This site on the target poses a mixed problem. Two stretches of strand leave backbone free to pair with a partner, and between and around them lie greasy patches of leucine, valine and isoleucine, broken up by lysines, acids and small polar residues. A binder has to satisfy the backbone, cover the grease and still respect the charges. The target is a carbohydrate kinase PfkB domain-containing protein from Brassica, and the sequence shown may be only one domain of it. Proteins of this family typically transfer phosphate to sugars and related small molecules. The binder is a 94-residue minibinder. All structures and binding effects described here are computed, not measured, and only experiments could confirm them.

Target sequence: MRGWPEKISDDELEVVRNAGVVLLQRDLPDSFNIQVAKDVKKVGVPVILDVGGMDTPIPNELLDSIDILSPNETELSRLTGMPTETFEQISQAVAKCHNLGVKQVIVKLGSKGSALFIEG
Starting binder sequence: RVYFFPREALDDDDDDDDDILNDFDDLAFILLHYLKYFLGLSADRLAAVASALKSEKKEIRKARDARELQRRLEAFARRYFGLRFVFVSPDSFR

Computed backbone of the complex, before any changes:
Amino acid sequence: MRGWPEKISDDELEVVRNAGVVLLQRDLPDSFNIQVAKDVKKVGVPVILDVGGMDTPIPNELLDSIDILSPNETELSRLTGMPTETFEQISQAVAKCHNLGVKQVIVKLGSKGSALFIEG
Amino acid sequence: RVYFFPREALDDDDDDDDDILNDFDDLAFILLHYLKYFLGLSADRLAAVASALKSEKKEIRKARDARELQRRLEAFARRYFGLRFVFVSPDSFR
Repeated sequence: MRGWPEKISDDELEVVRNAGVVLLQRDLPDSFNIQVAKDVKKVGVPVILDVGGMDTPIPNELLDSIDILSPNETELSRLTGMPTETFEQISQAVAKCHNLGVKQVIVKLGSKGSALFIEG
Repeated sequence: RVYFFPREALDDDDDDDDDILNDFDDLAFILLHYLKYFLGLSADRLAAVASALKSEKKEIRKARDARELQRRLEAFARRYFGLRFVFVSPDSFR
């Protein structure tokens, strides 16, 4: 559990600042992900958050700092409290993510493929 | 607005529901969405990327854990597009 640094070092942060795109996963602490996301946002590096099976709420501070949220159908249902059995239901659940400030959502659809939703 | 990639974009020639292969597809679709939406790659360029990802799929299936999968995808993106796609993990910095 405590194998993660509390703060990213300046050298480590320079690696992510030089990225073209950064993917964060929720197996890292939310506080760590928030620090990284905020810092790379300052230099214009896009940030994708992979939800990764965690069922805890995502802090608004983290949601405000990312560009793309990437849940599967089950994770999307947990995050929104809404059903995700049909594409219409998925679209409605994504609309709730949009209301929380997440403009772009990639929903992983398993055997059907993948869908990117953009608030329009 | 919704942009969809069907499963055949990464064509799985058997019906195995292998966890590592599913993780690869999920990350590969994230890359394809990014290339299309953020970088504006043409349909022809995206088809070439999808074909290259299909070719890598069998080798990536040999990955023993999530970090190896991430490293293979980072290398793929750098090799084929010059894209520094960085997965943030404890091992990324140490």

In the starting model, the binder's first strand pairs with the target backbone around Lys112 to Ile118, and its second strand pairs around Gly20 to Leu23. The binder's first helix lies across the hydrophobic surface, with Ile30 on target Leu23, Ile48 and Ile106. This design is the first parent, and each round is compared with the parent of the moment.

The first round combines two substitutions: phenylalanine 29 to tyrosine, on the first helix, and valine 88 to glycine, on the second strand. Phe29 packs against target Gly113 and Ser114. Val88 pairs with the backbone of target Leu23 and packs on Leu24 and Leu28. The double variant is a drop, predicted to bind the target far worse. The model no longer settles on a trustworthy docked arrangement, so no new contacts can be read. Glycine's missing side chain may leave the leucines uncovered, but the pair doesn't show which change does the harm. The parent stays.

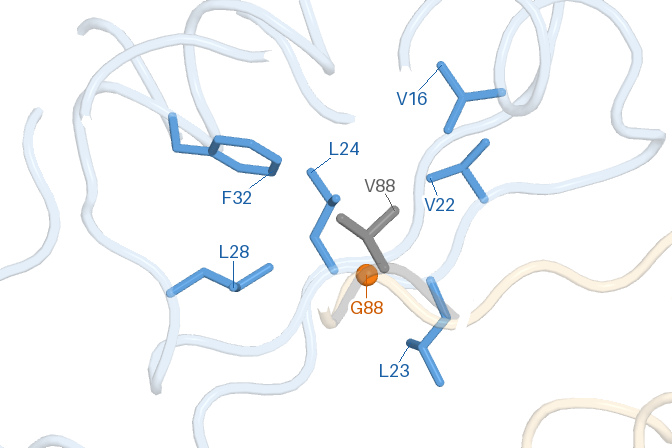
Close-up of valine 88 to glycine near target Leu23, Leu24 and Leu28, with the old side chain gray, the new one orange and the target's residues blue. Dashes in these pictures mark polar contacts in a single prediction; the text goes by what most predictions agree on, which may be fewer bonds.

Round 2 takes phenylalanine 4 to methionine, on the first strand, together with phenylalanine 38 to tryptophan, on the first helix. Phe4 packs on target Leu109, Lys112, Ser114 and Ala115; Phe38 packs on Ile68. For this double variant, the interface is predicted to bind no differently. Met4 now touches target Phe87 and Ala115, while Trp38 reaches Pro46, Asp67 and Ile68 and hydrogen-bonds to Gln104. Both new side chains are still large and mostly hydrophobic, which probably helps the site tolerate them. The parent is unchanged.

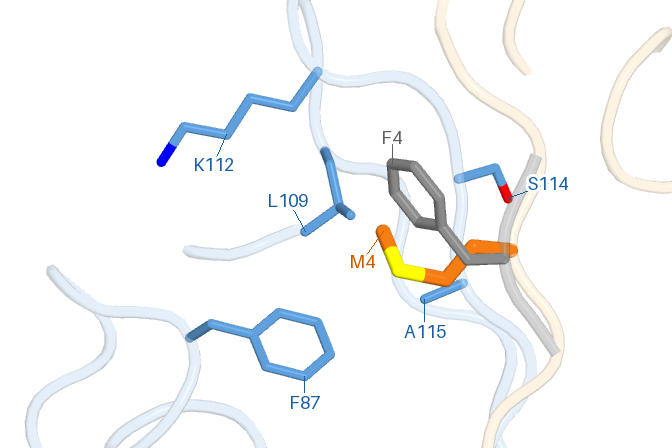
Close-up of phenylalanine 4 to methionine, with target Phe87, Leu109, Lys112, Ser114 and Ala115 drawn.

Round 3 pairs arginine 7 to tryptophan, in the loop after the first strand, with valine 88 to leucine. Arg7 pairs with the backbone of target Lys112, packs on Ser111, and uses its side chain to hydrogen-bond to the backbone of Gly110. Val88 has the contacts described above. Binding after the two substitutions is predicted to be weaker. Trp7 keeps the backbone pairing but loses the bond to Gly110. Leu88 gains backbone pairing with target Gln25 and packs on Val16, Leu24 and Val36. Extra contacts therefore don't guarantee a gain; losing the positive charge at 7 may matter, though the substitutions aren't separated. The parent stays.

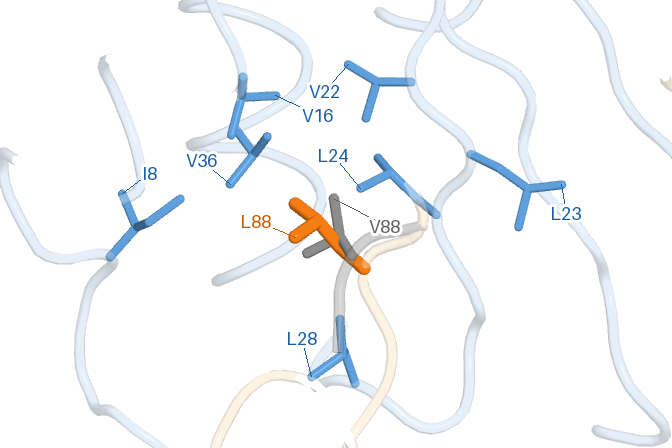
Close-up of valine 88 to leucine, with target Val16, Leu23, Leu24 and Val36 among the residues drawn.

Round 4 is a single substitution, phenylalanine 93 to tyrosine, in the loop near the binder's C-terminus. Phe93 packs on target Ile8, Glu12 and Val16. If tyrosine is introduced here, predicted binding stays about the same. Tyr93 shifts to target Trp4, Pro5, Glu12 and Phe32. It is still aromatic, so one set of contacts plausibly makes up for the other. The parent is kept.

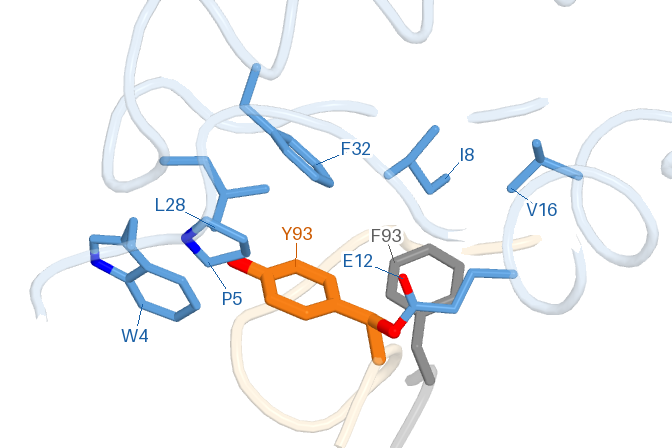
Close-up of phenylalanine 93 to tyrosine, with target Trp4, Pro5, Glu12 and Phe32 among the residues drawn.

Round 5 returns to the first helix with phenylalanine 38 to tyrosine. In the parent, Phe38 touches only target Ile68. Within the binding region, this substitution is predicted to have a neutral influence. Tyr38 packs on Pro46 and Ile68 and hydrogen-bonds to Gln104. The added hydroxyl finds a polar partner, yet that alone seems not to buy any affinity in the prediction. The parent is unchanged.

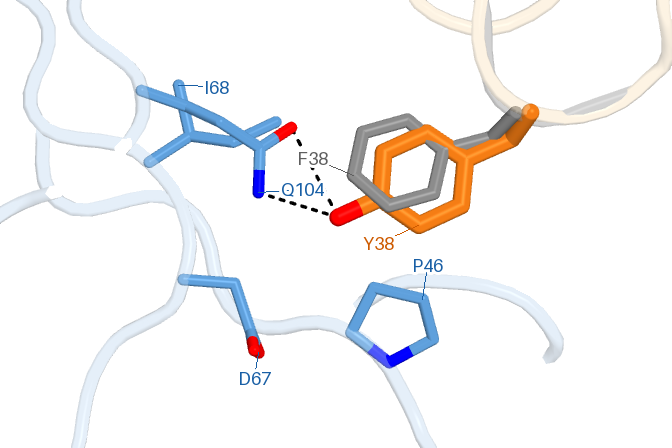
Close-up of phenylalanine 38 to tyrosine, with target Pro46, Asp67, Ile68 and Gln104 drawn.

Round 6 combines arginine 7 to tyrosine with histidine 33 to tyrosine. Arg7 anchors the loop as before. His33, on the first helix, packs on target Ile106, Ser114, Ala115 and Leu116 and hydrogen-bonds to Ser114. The double variant is a drop, predicted to bind far worse. No reliable placement emerges, so its contacts can't be compared. One possible reason is size, since tyrosine is larger than histidine where His33 is already surrounded, but the loss of charge at 7 could equally contribute. The parent stays.

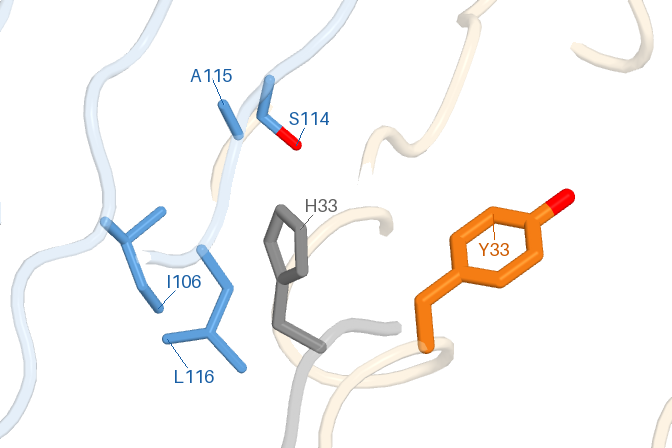
Close-up of histidine 33 to tyrosine, with target Ile106, Ser114, Ala115 and Leu116 drawn.

Round 7 joins phenylalanine 38 to asparagine with phenylalanine 93 to tyrosine. Phe38 rests on target Ile68, and Phe93 on Ile8, Glu12 and Val16. For this double variant, the interface is predicted to bind better. Asn38 hydrogen-bonds to target Gln104, Tyr93 packs on Trp4, and Ile30 gains Ser70, while Tyr34 gives up its bond to the backbone of Gly20. Tyrosine 93 alone was neutral, so asparagine, or the combination, is the likelier source. The bond to Gln104 isn't a full explanation, because Tyr38 and Trp38 made one too. This design becomes the parent.

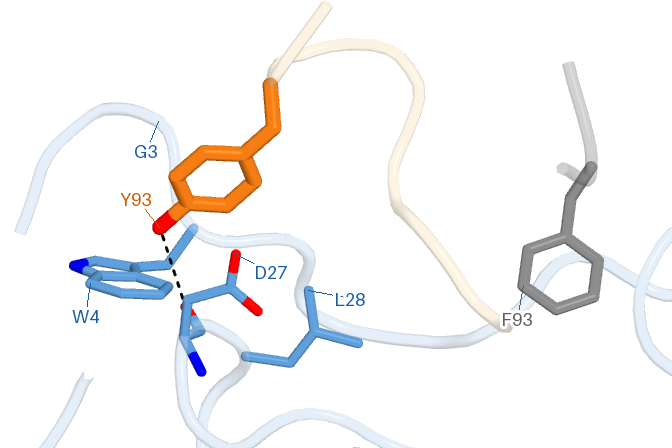
Close-up of phenylalanine 93 to tyrosine, the old binder laid onto the new pose, with target Trp4, Asp27 and Leu28 among the residues drawn.

Round 8 changes both ends of the first strand's opening stretch: arginine 1 to glycine and phenylalanine 4 to proline. Arg1 pairs with the backbone of target Ile118, and Phe4 now packs on Leu109, Lys112 and Ser114. Binding after this pair is predicted to be weaker. Gly1 keeps its backbone pairing, but Pro4 makes only marginal contact with Ser114 and Ala115, and Arg7 loses its pairing with Lys112. The smaller side chain at 4 probably covers less of the target, though the pair leaves this unproven. The parent is kept.

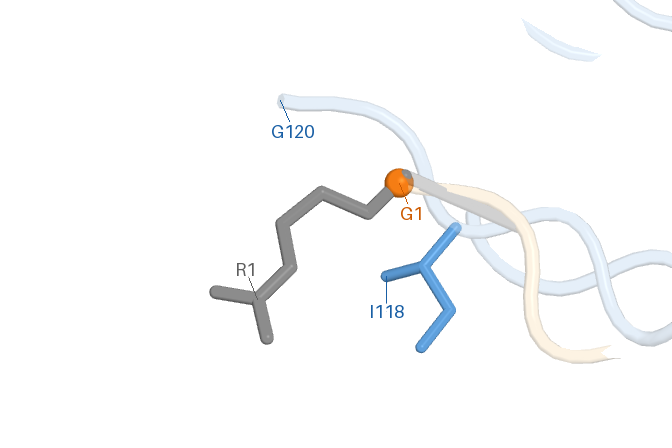
Close-up of arginine 1 to glycine, with target Ile118 and Gly120 drawn.

Round 9 tests tyrosine 93 to leucine, starting from the tyrosine that sits on target Trp4. If leucine is introduced, predicted binding stays about the same. Leu93 turns to Glu12, Val15 and Val16 instead. A greasy side chain suits the two valines, which may offset the lost aromatic contact. The parent is unchanged.

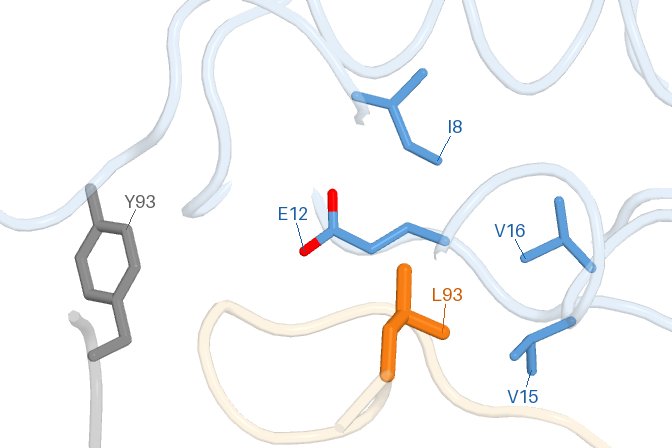
Close-up of tyrosine 93 to leucine, the old binder laid onto the new pose, with target Ile8, Glu12, Val15 and Val16 drawn.

Round 10 isolates position 7 with arginine 7 to lysine. Arg7 still packs on target Ser111, pairs with the backbone of Lys112 and bonds through its side chain to the backbone of Gly110. This substitution is predicted to be neutral for binding. Lys7 keeps the first two contacts and loses the third. The bond to Gly110 thus looks dispensable, and the positive charge that lysine retains may be the more useful feature. The parent stays.

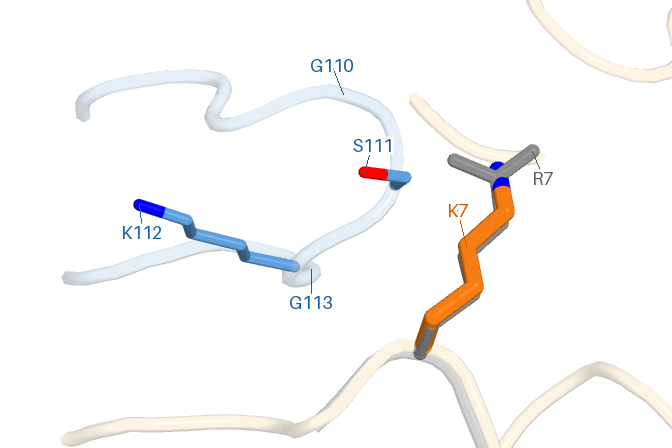
Close-up of arginine 7 to lysine, with target Gly110, Ser111, Lys112 and Gly113 drawn.

Round 11 is aspartate 26 to phenylalanine, on the first helix. Asp26 lies against target Lys108, an acid beside a base. The phenylalanine variant is a drop, predicted to bind far worse. Phe26 still touches Lys108 and adds Asp50, but Arg7 loses its bond to Gly110 and Arg84 part of its backbone pairing. The likely reason is that a bulky, uncharged ring replaces a favorable charge pairing and sits between two charged residues. As the only change, it carries the whole loss. The parent is kept.

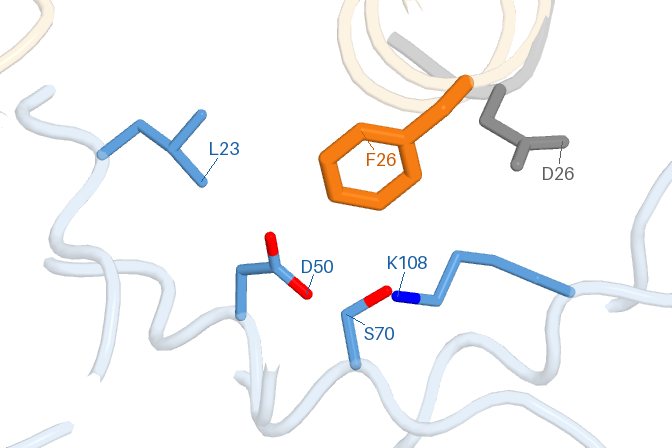
Close-up of aspartate 26 to phenylalanine, with target Leu23, Asp50, Ser70 and Lys108 drawn.

Round 12 combines valine 2 to threonine, on the first strand, with tyrosine 93 to phenylalanine. Val2 packs on target Phe117, and Tyr93 on Trp4. For this double variant, the interface is predicted to bind no differently. Thr2 touches Phe87 as well as Phe117, and Phe93 moves to Glu12, Val15 and Val16, much as leucine did. Threonine is close to valine in size, which may be why the strand accepts it. The parent is unchanged.

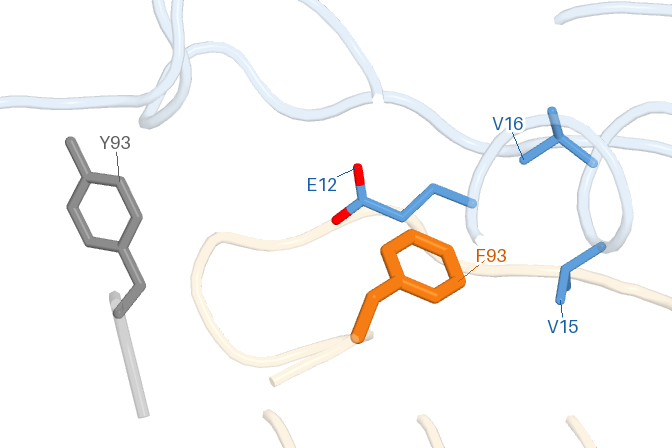
Close-up of tyrosine 93 to phenylalanine, the old binder laid onto the new pose, with target Glu12, Val15 and Val16 drawn.

Round 13 puts phenylalanine 85 to glycine, on the second strand, alongside tyrosine 93 to isoleucine. Phe85 packs on target Val21, Leu23 and Ile48; Tyr93 packs on Trp4. Binding after these substitutions is predicted to be much weaker, and the model gives no dependable pose to inspect. Position 93 has accepted leucine and phenylalanine, so suspicion falls on glycine, which removes an entire aromatic ring from a hydrophobic patch. That remains an inference, since neither change is tested alone. The parent stays.

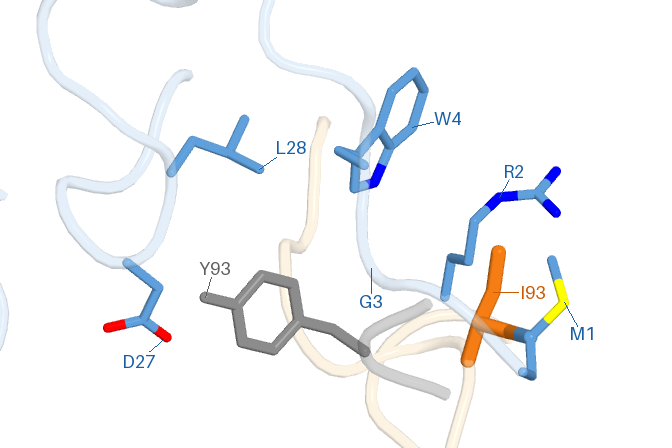
Close-up of tyrosine 93 to isoleucine, with target Trp4, Asp27 and Leu28 among the residues drawn.

Round 14 pairs arginine 1 to phenylalanine with histidine 33 to tyrosine. Arg1 contributes backbone pairing with target Ile118, while His33 sits among Ile106, Ser114, Ala115 and Leu116. If both are introduced, binding is predicted to weaken greatly. Again the docked arrangement can't be trusted. This is the second such collapse containing tyrosine 33, which points toward the bulkier side chain there without proving it. The parent is kept.

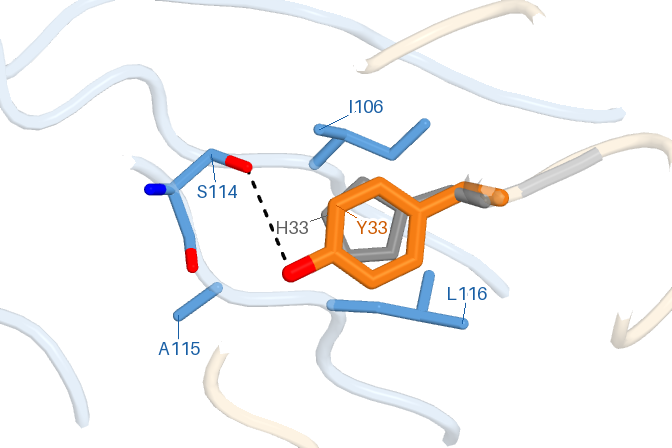
Close-up of histidine 33 to tyrosine in the arginine 1 to phenylalanine background, with target Ile106, Ser114, Ala115 and Leu116 drawn.

Round 15 is phenylalanine 87 to isoleucine, on the second strand. Phe87 packs on target Leu23. This substitution is predicted to favor binding. Ile87 holds the same contact, Pro90 gains Asp27, and Phe85 lets go of Ile48. A smaller aliphatic side chain may simply fit well against leucine, but the contacts explain little of the gain. Isoleucine 87 is carried forward in the new parent.

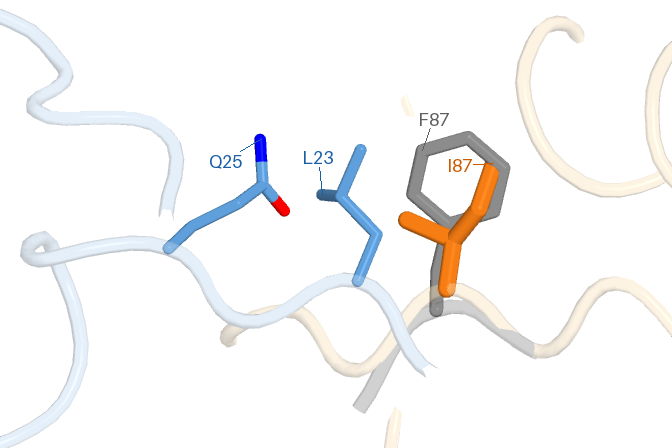
Close-up of phenylalanine 87 to isoleucine, with target Leu23 and Gln25 drawn.

Round 16 joins phenylalanine 4 to tryptophan with tyrosine 34 to methionine, on the first helix. Phe4 packs on target Leu109, Lys112 and Ser114; Tyr34 packs on Val21 and Ile68. The double variant is a drop, predicted to bind worse. Trp4 hydrogen-bonds to the backbone of Lys112 and packs on Ala115, and Met34 adds Pro46 and Ile48. Meanwhile Arg7 loses its pairing with Lys112, and Ile30 loses Leu23 and Ile48. Tryptophan's extra bulk may disturb the neighborhood, but the two effects can't be split. The parent stays.

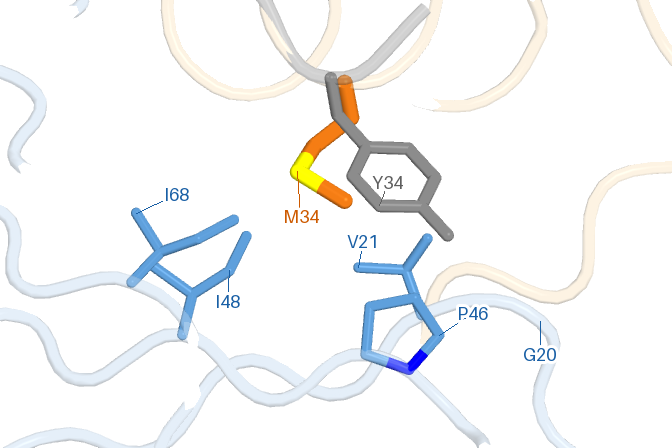
Close-up of tyrosine 34 to methionine, with target Gly20, Val21, Pro46, Ile48 and Ile68 drawn.

Round 17 combines arginine 1 to glycine with glutamine 70 to asparagine, on the third helix. Arg1 pairs with the backbone of target Ile118, and Gln70 only grazes Gln25. For this double variant, the interface is predicted to bind better. Both positions keep the contacts they had, so the interface doesn't explain the improvement. It does suggest that the side chain of Arg1 isn't needed. Both substitutions enter the parent.

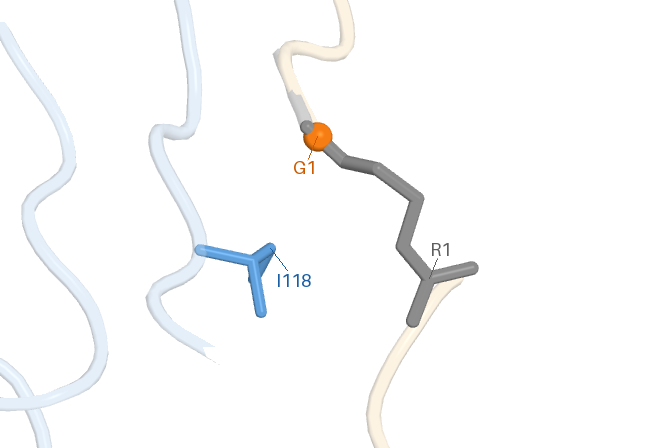
Close-up of arginine 1 to glycine, with target Ile118 drawn.

Round 18 takes aspartate 13 to proline, in an acidic loop with no steady target contact, and proline 90 to alanine, in the loop after the second strand. Pro90 packs on target Trp4, Asp27 and Leu28. Binding after the pair is predicted to be stronger. Ala90 keeps all three contacts, and its backbone now hydrogen-bonds to Asp27; Tyr93 also bonds to Glu12. Alanine may help by freeing a backbone that proline restrains, but proline 13 could contribute too. One blemish is binder Asp91, which now lies close to the like-charged target Asp27. This design becomes the parent.

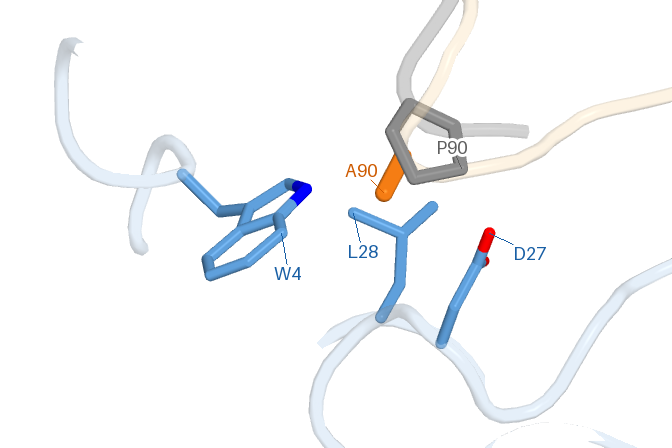
Close-up of proline 90 to alanine, with target Trp4, Asp27 and Leu28 drawn.

The design from round 18 is the overall best, and it is predicted to bind far better than the starting one. It carries glycine 1, proline 13, asparagine 38, asparagine 70, isoleucine 87, alanine 90 and tyrosine 93.

Final binder sequence: GVYFFPREALDDPDDDDDDILNDFDDLAFILLHYLKYNLGLSADRLAAVASALKSEKKEIRKARDARELNRRLEAFARRYFGLRFVIVSADSYR

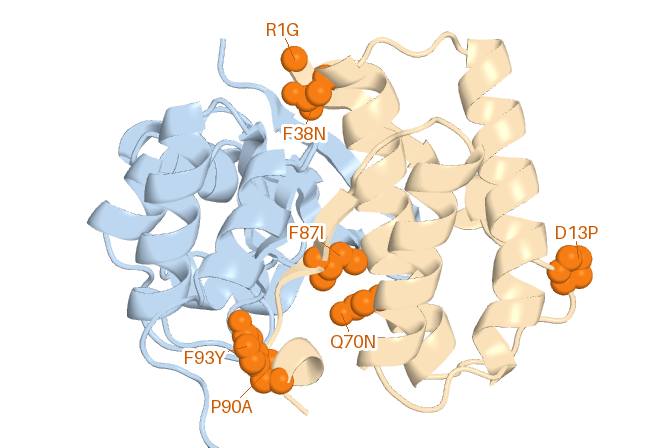
The whole final complex, with the target pale blue, the binder pale orange and the side chains that differ from the start shown as orange spheres.

Taken together, the predictions favor a binder that pairs its backbone with both target strands and fills the space between with well-sized hydrophobic side chains. On the first strand, residues 1, 3 and 5 supply backbone pairing, and glycine is enough at 1. Position 4 tolerates methionine in one pair, while proline and tryptophan both appear in losing pairs, so phenylalanine is the safe choice. Position 7 accepts arginine or lysine; tryptophan and tyrosine occur only in losing combinations, which hints that a positive charge belongs there.

On the first helix, Asp26 is the clearest lesson: keep the acid facing target Lys108, and don't replace it with a large hydrophobic ring. His33 is best left alone, since both pairs containing tyrosine there fail badly. Ile30 and Tyr37 cover hydrophobic target residues but aren't tested. Position 38 takes tryptophan or tyrosine without gain, and small, polar asparagine comes with an improvement, though never by itself.

On the second strand, Phe85 probably needs to keep its bulk, isoleucine is favored at 87, and valine is the cautious choice at 88, where glycine and leucine both sit in losing pairs. In the loop beyond, alanine at 90 looks promising, and 93 is forgiving: tyrosine, phenylalanine and leucine all serve. What to avoid is stripping side chains from the hydrophobic patches, crowding His33, and placing more acid near target Asp27.